Researcher: The target is the Surface-adhesin protein E-like domain-containing protein from Saezia sanguinis.

Target sequence: MSLMRRTHHAMLALAVISGFSASSMASANEALWTLIPGTETAPIFIDQSSIQPSQQNLAWRTATLLAQPFDNETPPRPVPNASATMEITVDCTLRAIRTDAMHQFNQAYAKGEVVKSMTMENNDFQNAQTAQGDVFIVNTVCK

Starting minibinder sequence: DIEIEVVEDEDVELEDDDEVTMETETDGDTLTVYVKVNGKVVKTLNVKDKGGMDRPIILYRVFLIIIKLLKK

Folding the sequences together gives this model.
Amino acid sequence: MSLMRRTHHAMLALAVISGFSASSMASANEALWTLIPGTETAPIFIDQSSIQPSQQNLAWRTATLLAQPFDNETPPRPVPNASATMEITVDCTLRAIRTDAMHQFNQAYAKGEVVKSMTMENNDFQNAQTAQGDVFIVNTVCK
Amino acid sequence: DIEIEVVEDEDVELEDDDEVTMETETDGDTLTVYVKVNGKVVKTLNVKDKGGMDRPIILYRVFLIIIKLLKK
Repeated sequence: MSLMRRTHHAMLALAVISGFSASSMASANEALWTLIPGTETAPIFIDQSSIQPSQQNLAWRTATLLAQPFDNETPPRPVPNASATMEITVDCTLRAIRTDAMHQFNQAYAKGEVVKSMTMENNDFQNAQTAQGDVFIVNTVCK
Repeated sequence: DIEIEVVEDEDVELEDDDEVTMETETDGDTLTVYVKVNGKVVKTLNVKDKGGMDRPIILYRVFLIIIKLLKK
């Protein structure tokens, strides 16, 4: 859950003082990508701005991860036409992670359009106290 | 690294409004992945994690494979 509303666009109904136009209104939240340790060769980031409490359970929080492929150049550069997000839930009491959905984008850093999606059904929380990246995710989400 | 074995592979023609979902089951070091289209299992994969990889990395790689398997 945690369907907390992002900041809303200005409502047109209040344009009674008709000299003003808001030329662009978008969600005010910007991603705050943090590289998950141990993923340097296949980078996975967590968006710290995406962390929200879950309405389904007081011990749960949700977050968005980003898988951003890089090319094999020196230095490596992000592939401009591909990225993927993973929506996760973390049980902060059990320190376990569950993946809820995955989306593939046609631009880097989750920009552009979603071209493929997959939703997880009946998925289980997996203990996240052993692998380095899992521990980092839980610590980051549950602080 | 991971090893992936495709156990069940039905041919399916995806339409734009089809709902694609995934269910996983863990048994020891083996992850079984069921890929469903509109609730019907069309692909089953067995994934073994030989190196203790982080779960999100495993699922990302499986996702990429599933996308390829679901093409035409």

Modeller: All structures and binding outcomes here are computed predictions rather than measurements.

Researcher: The first candidate has phenylalanine in place of Ile57, in the binder's helix. What happens?

Modeller: Computed binding stays about the same. Isoleucine rests against the target's Thr39, and the larger ring also reaches Ala42 and Ile44. The wider contact brings no clear benefit, so the starting design remains the current lead.

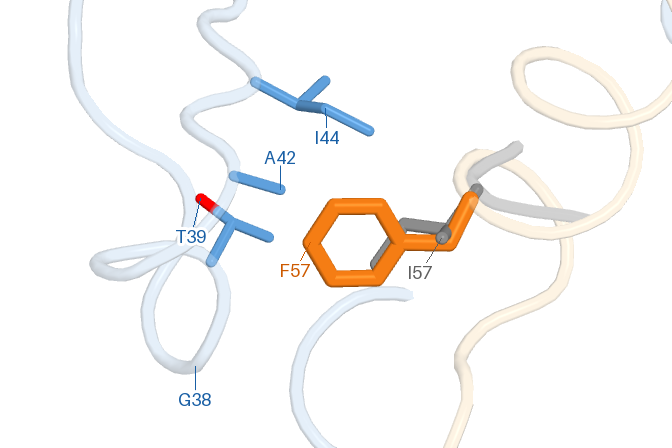
Phenylalanine in place of Ile57 near target Thr39, Ala42 and Ile44, with the old side chain gray, the new one orange and target residues blue. The close-ups each come from a single predicted structure, whose polar contacts are dashed; the text counts only contacts that most of the models share.

Researcher: And threonine in place of Ile57?

Modeller: Computed binding goes up sharply, and this candidate becomes the current lead. Threonine only grazes the target's Thr39 and Ile44, and the binder's Asp54 loses its hydrogen bonds to the backbone of target Gly133 and Asp134. A small polar side chain may suit this spot, but the contacts don't explain the gain.

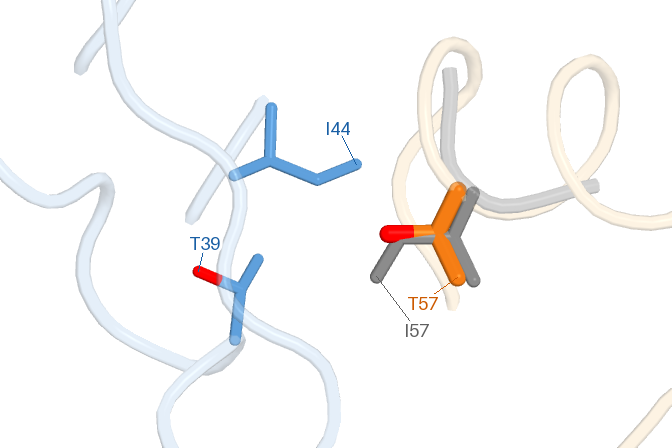
Threonine in place of Ile57, with target Thr39 and Ile44.

Researcher: What about lysine in place of Met22, on the binder's second strand?

Modeller: Computed binding goes down a long way. Like methionine, lysine lies against the target's Met118 and Met120, with backbone hydrogen bonds to Thr119 and Glu121. The likely cost is holding a charge among those nonpolar methionines. Other contacts shift, including a new salt bridge from binder Arg55 to target Asp134, but Met22 stays.

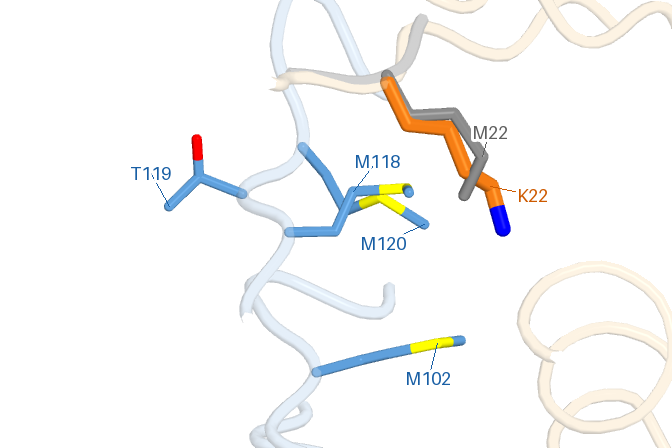
Lysine in place of Met22, with target Met118, Thr119 and Met120.

Researcher: Back in the helix, how does histidine in place of Phe63 fare?

Modeller: It sends computed binding down, so the mutation is dropped. Phenylalanine spans the target's Met102, His103, Gln104 and Met118. Histidine keeps the methionines and hydrogen-bonds to Gln104, but loses His103. A smaller, more polar ring probably covers this patch less well.

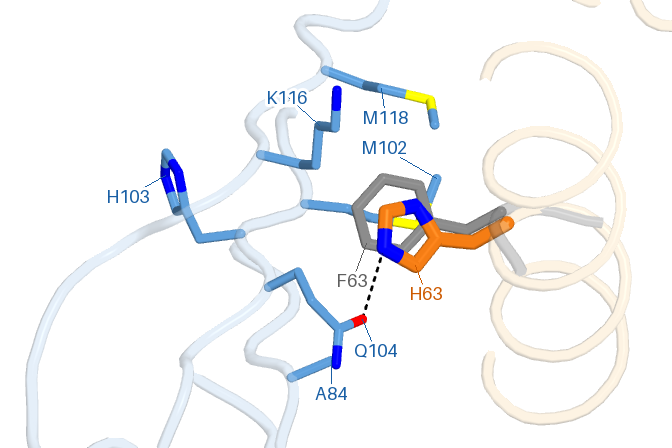
Histidine in place of Phe63, with target Met102, His103, Gln104 and Met118.

Researcher: And glutamine in place of Tyr60, a turn earlier in the helix?

Modeller: Computed binding goes down, and Tyr60 is kept. Its ring covers Ala67, Ala84 and Met86 on the target's strands, whereas glutamine retains only Ala67. The binder's Phe63 picks up Ala84, but a flexible amide seems a poor substitute for a broad ring over these nonpolar residues.

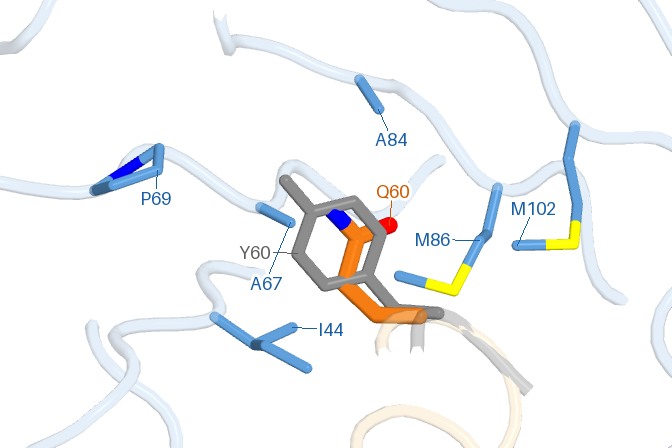
Glutamine in place of Tyr60, with target Ala67, Ala84 and Met86.

Researcher: What does arginine in place of Pro56, near the start of the helix, do?

Modeller: With this mutation computed binding goes up. Proline contacts the target's Leu65, Met86 and Ile137. Arginine keeps those, adds Ile44 and forms a salt bridge with Asp134. Its long stem plausibly suits the nonpolar surface while its positive tip meets the acid. Nearby, binder Asp54 trades target Gly133 for Thr39, and binder Arg55 loses a backbone hydrogen bond to Asp134. The current lead now carries Thr57 and Arg56.

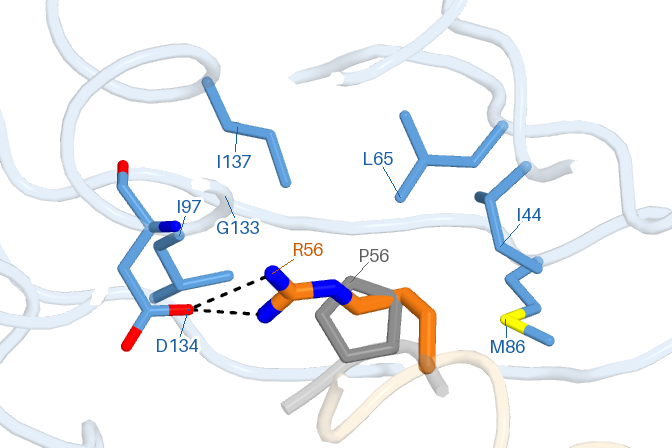
Arginine in place of Pro56, with target Ile44, Leu65, Met86, Asp134 and Ile137.

Researcher: On the second strand, what about leucine in place of Val20?

Modeller: Computed binding hardly moves. Valine skims the target's Ser117, Met118 and Thr119, while leucine settles against Lys116 and Met118 and makes a backbone hydrogen bond with Thr119. The closer fit earns no clear advantage, so Val20 remains.

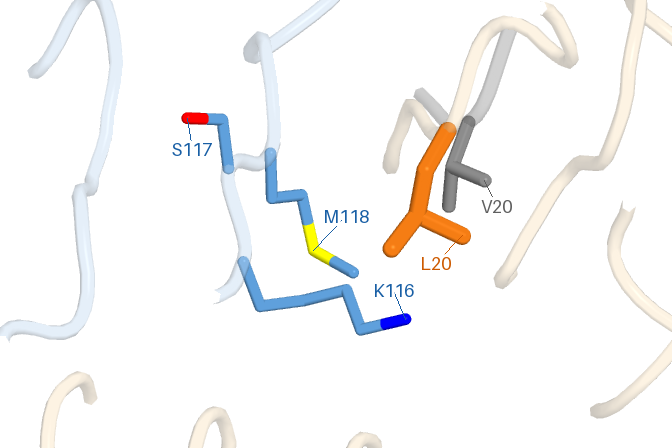
Leucine in place of Val20, with target Lys116, Ser117 and Met118.

Researcher: Further along that strand, histidine in place of Glu23?

Modeller: There is no real change in computed binding. Glutamate touches the target's Asn122 and sits near the like charge of Glu121. Histidine keeps Asn122, removes that pairing and hydrogen-bonds to the Glu121 backbone. The repulsion apparently costs little, and the current lead stands.

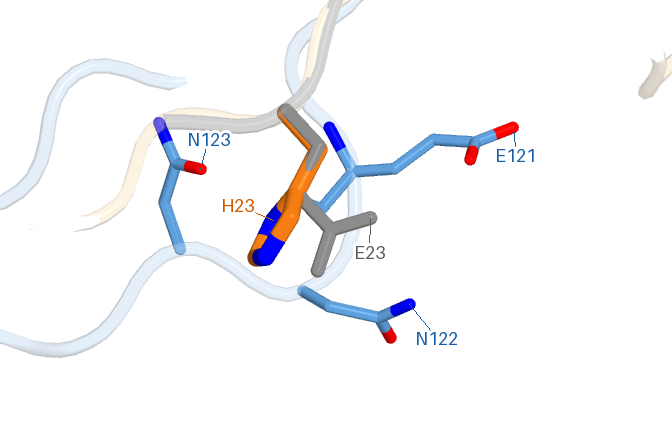
Histidine in place of Glu23, with target Glu121 and Asn122.

Researcher: And glutamate in place of Asp54, in the loop before the helix?

Modeller: Computed binding holds about level, so Asp54 stays. Both acids contact the target's Thr39 and lie near its negatively charged Asp134. The longer glutamate adds Gly38 and a hydrogen bond to the Gly133 backbone, while binder Arg56 gains a hydrogen bond to target Thr99 and loses Ile137. These shifts may offset one another.

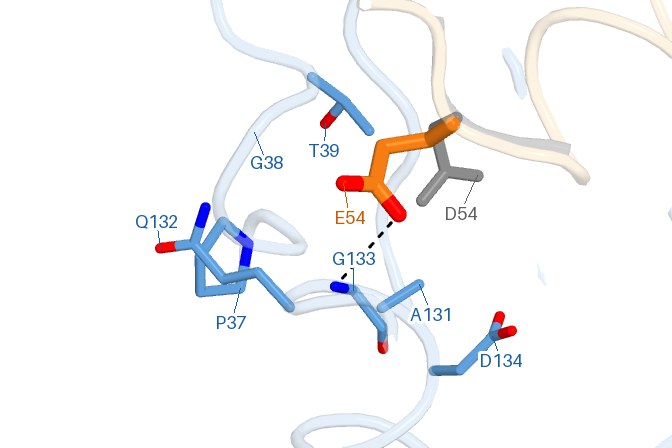
Glutamate in place of Asp54, with target Gly38, Thr39, Gly133 and Asp134.

Researcher: Late in the helix, what comes of tryptophan in place of Ile66?

Modeller: Computed binding goes down steeply, and the candidate is set aside. Isoleucine leans on the target's Met118, but tryptophan finds no lasting contact with the target. At the helix's other end, binder Arg56 loses target Ile44 and Ile137, and binder Asp54 loses Thr39. The bulky ring may disturb how the whole helix sits.

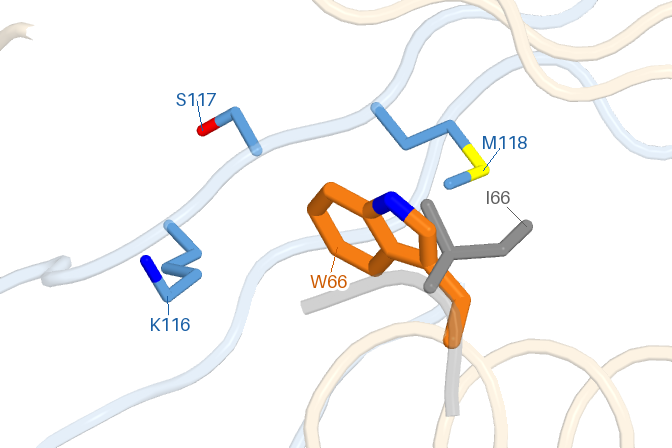
Tryptophan in place of Ile66, with target Lys116, Ser117 and Met118.

Researcher: How about asparagine in place of Leu64, also in the helix?

Modeller: That leaves computed binding much as it was. Leucine and asparagine both merely brush the target's Gln104, so a polar side chain probably has little to disrupt here. The current lead keeps Leu64.

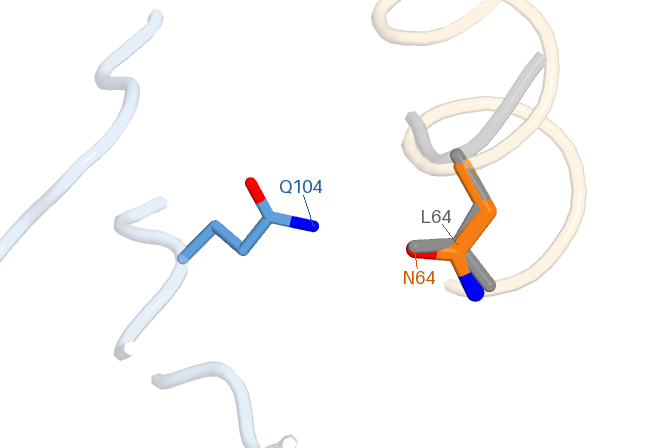
Asparagine in place of Leu64, with target Gln104.

Researcher: What does histidine in place of Phe63 do now that Arg56 is present?

Modeller: Again computed binding goes down. Histidine holds the target's Met102 and Met118 but gives up His103 and Gln104, this time with no hydrogen bond, and binder Met22 slips off Met118. The same result in both backgrounds suggests this patch prefers the larger, less polar Phe63, which is retained.

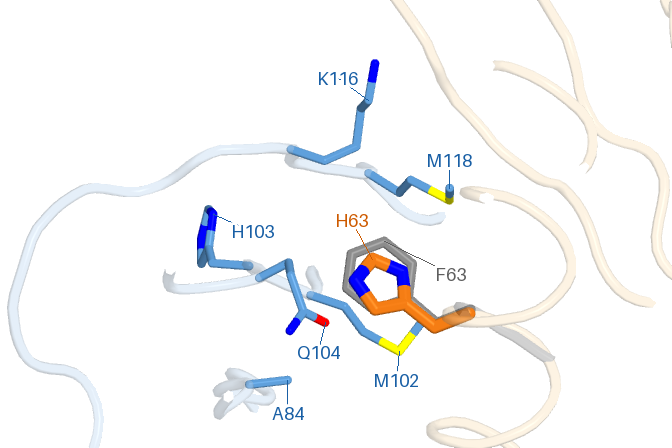
Histidine in place of Phe63, with target Met102, His103, Gln104 and Met118.

Researcher: And glutamate in place of Leu64?

Modeller: Computed binding is essentially unchanged, and so is the current lead. Leucine's faint contact with the target's Gln104 disappears, and glutamate makes no stable replacement. Together with asparagine, this suggests the position lies at the margin of the interface, where even a charge is tolerated.

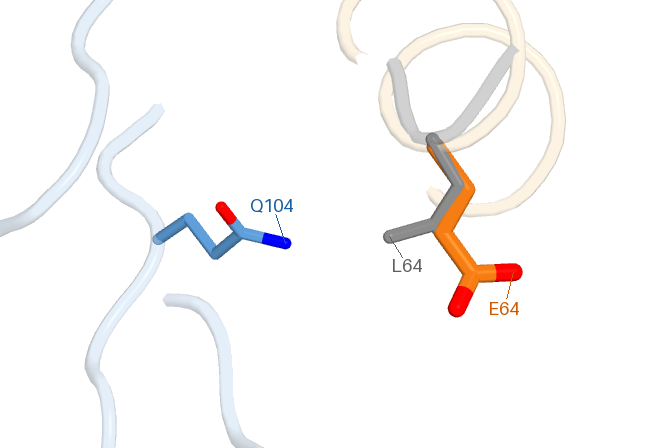
Glutamate in place of Leu64, with target Gln104.

Researcher: What about threonine in place of Phe63?

Modeller: Down goes computed binding, so Phe63 stays. Threonine still meets the target's Met102 and Met118 but no longer reaches His103 or Gln104. Binder Leu59 gains a contact with Met102, which apparently can't make up for the missing ring. As with histidine, the side chain is probably too small or too polar.

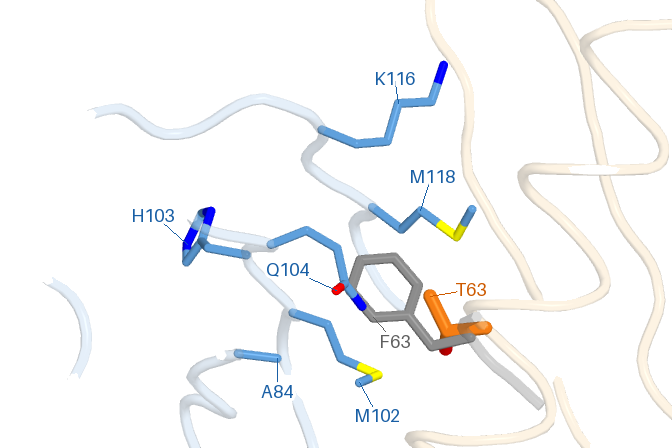
Threonine in place of Phe63, with target Met102, His103, Gln104 and Met118.

Researcher: And phenylalanine in place of Ile66?

Modeller: Computed binding goes down by a wide margin, and Ile66 is kept. Phenylalanine preserves the contact with the target's Met118, so losing that contact can't explain both aromatic results. As with tryptophan, though, binder Arg56 comes away from target Ile44 and Ile137. I infer that a large ring here unsettles the helix.

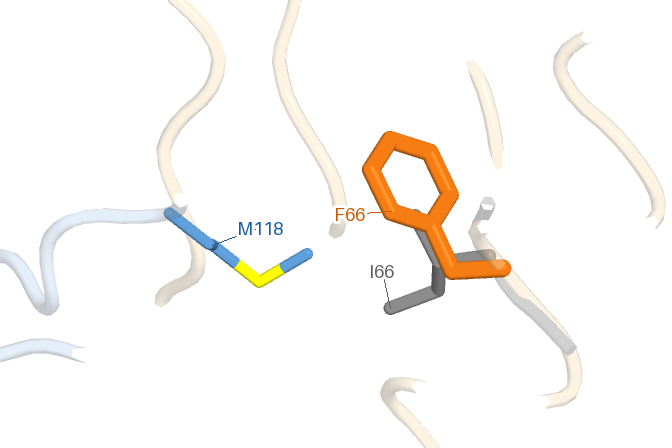
Phenylalanine in place of Ile66, with target Met118.

Researcher: Returning to the strand, how does isoleucine in place of Met22 do?

Modeller: Computed binding remains about where it was, and the current lead keeps Met22. Isoleucine reproduces its contacts with the target's Met118 and Met120 and its backbone hydrogen bonds with Thr119 and Glu121. Lysine made those contacts too, so nonpolar character is probably what matters.

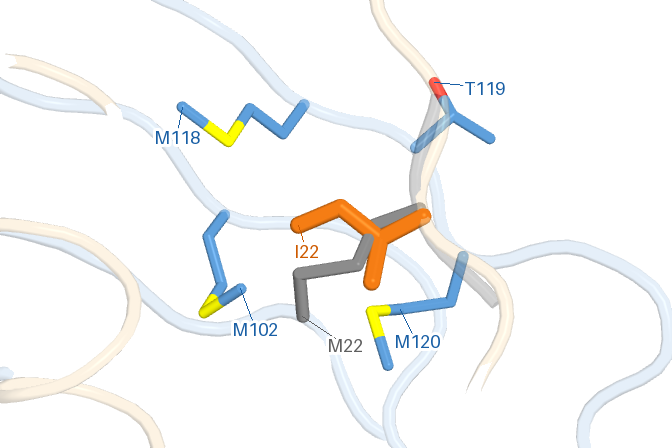
Isoleucine in place of Met22, with target Met118, Thr119 and Met120.

Researcher: And tryptophan in place of Phe63?

Modeller: It makes little difference to computed binding, and it isn't adopted. Tryptophan keeps the target's Met102, Gln104 and Met118, exchanges His103 for Lys116 and Ser117, and hydrogen-bonds to Gln104. Meanwhile binder Ile66 loses Met118 and binder Ile67 loses Lys116. A large aromatic ring seems to suit the patch, though this one may take over contacts from its neighbours.

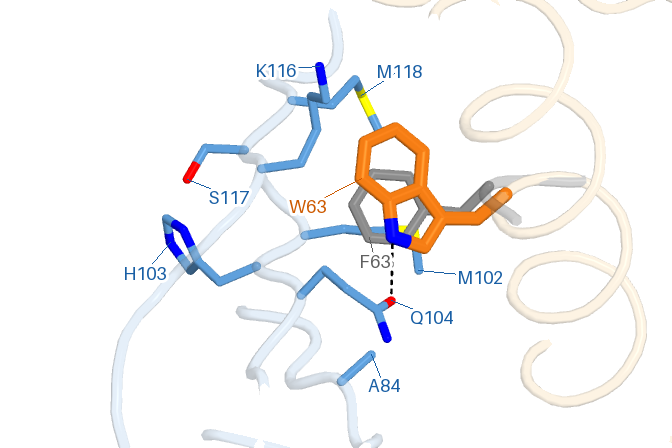
Tryptophan in place of Phe63, with target Met102, Gln104, Lys116, Ser117 and Met118.

Researcher: Which design comes out best overall?

Modeller: The one with threonine in place of Ile57 and arginine in place of Pro56. Its computed binding is far above that of the starting design, and its interface is predicted with confidence.

Final sequence: DIEIEVVEDEDVELEDDDEVTMETETDGDTLTVYVKVNGKVVKTLNVKDKGGMDRRTILYRVFLIIIKLLKK

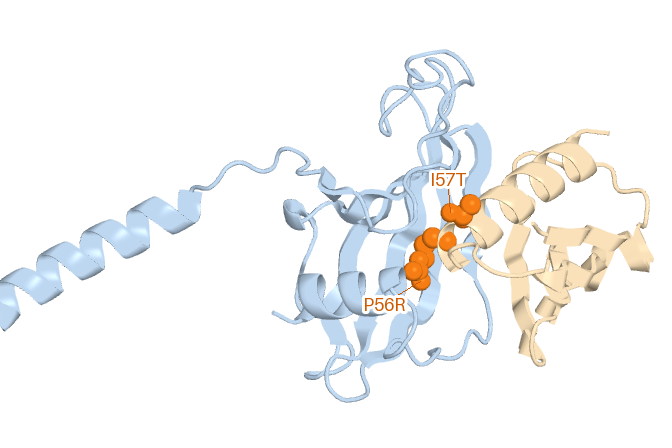
The whole final complex, with the target pale blue, the binder pale orange and the side chains that differ from the start as orange spheres.

Researcher: So what does this target want from a binder?

Modeller: The predictions favor a strand that pairs with the target's backbone at Thr119 and Glu121, with a nonpolar residue at binder position 22 against Met118 and Met120. Methionine or isoleucine serves there, while lysine is costly. Binder Thr21, Thr24 and Lys36 add polar contacts to target Glu121 and Asn123, though their importance is untested.

Along the binder's helix, they favor arginine at 56, lying across the target's nonpolar surface and pairing with Asp134, and threonine over isoleucine or phenylalanine at 57. Tyrosine does better than glutamine at 60, over target Ala67, Ala84 and Met86. Position 63 prefers phenylalanine or tryptophan against target Met102, Gln104 and Met118. Binder positions 20, 23, 54 and 64 tolerate the mutations tried, without a predicted gain. The changes to avoid are a positive charge at 22, smaller polar residues at 60 and 63, and bulky rings in place of Ile66.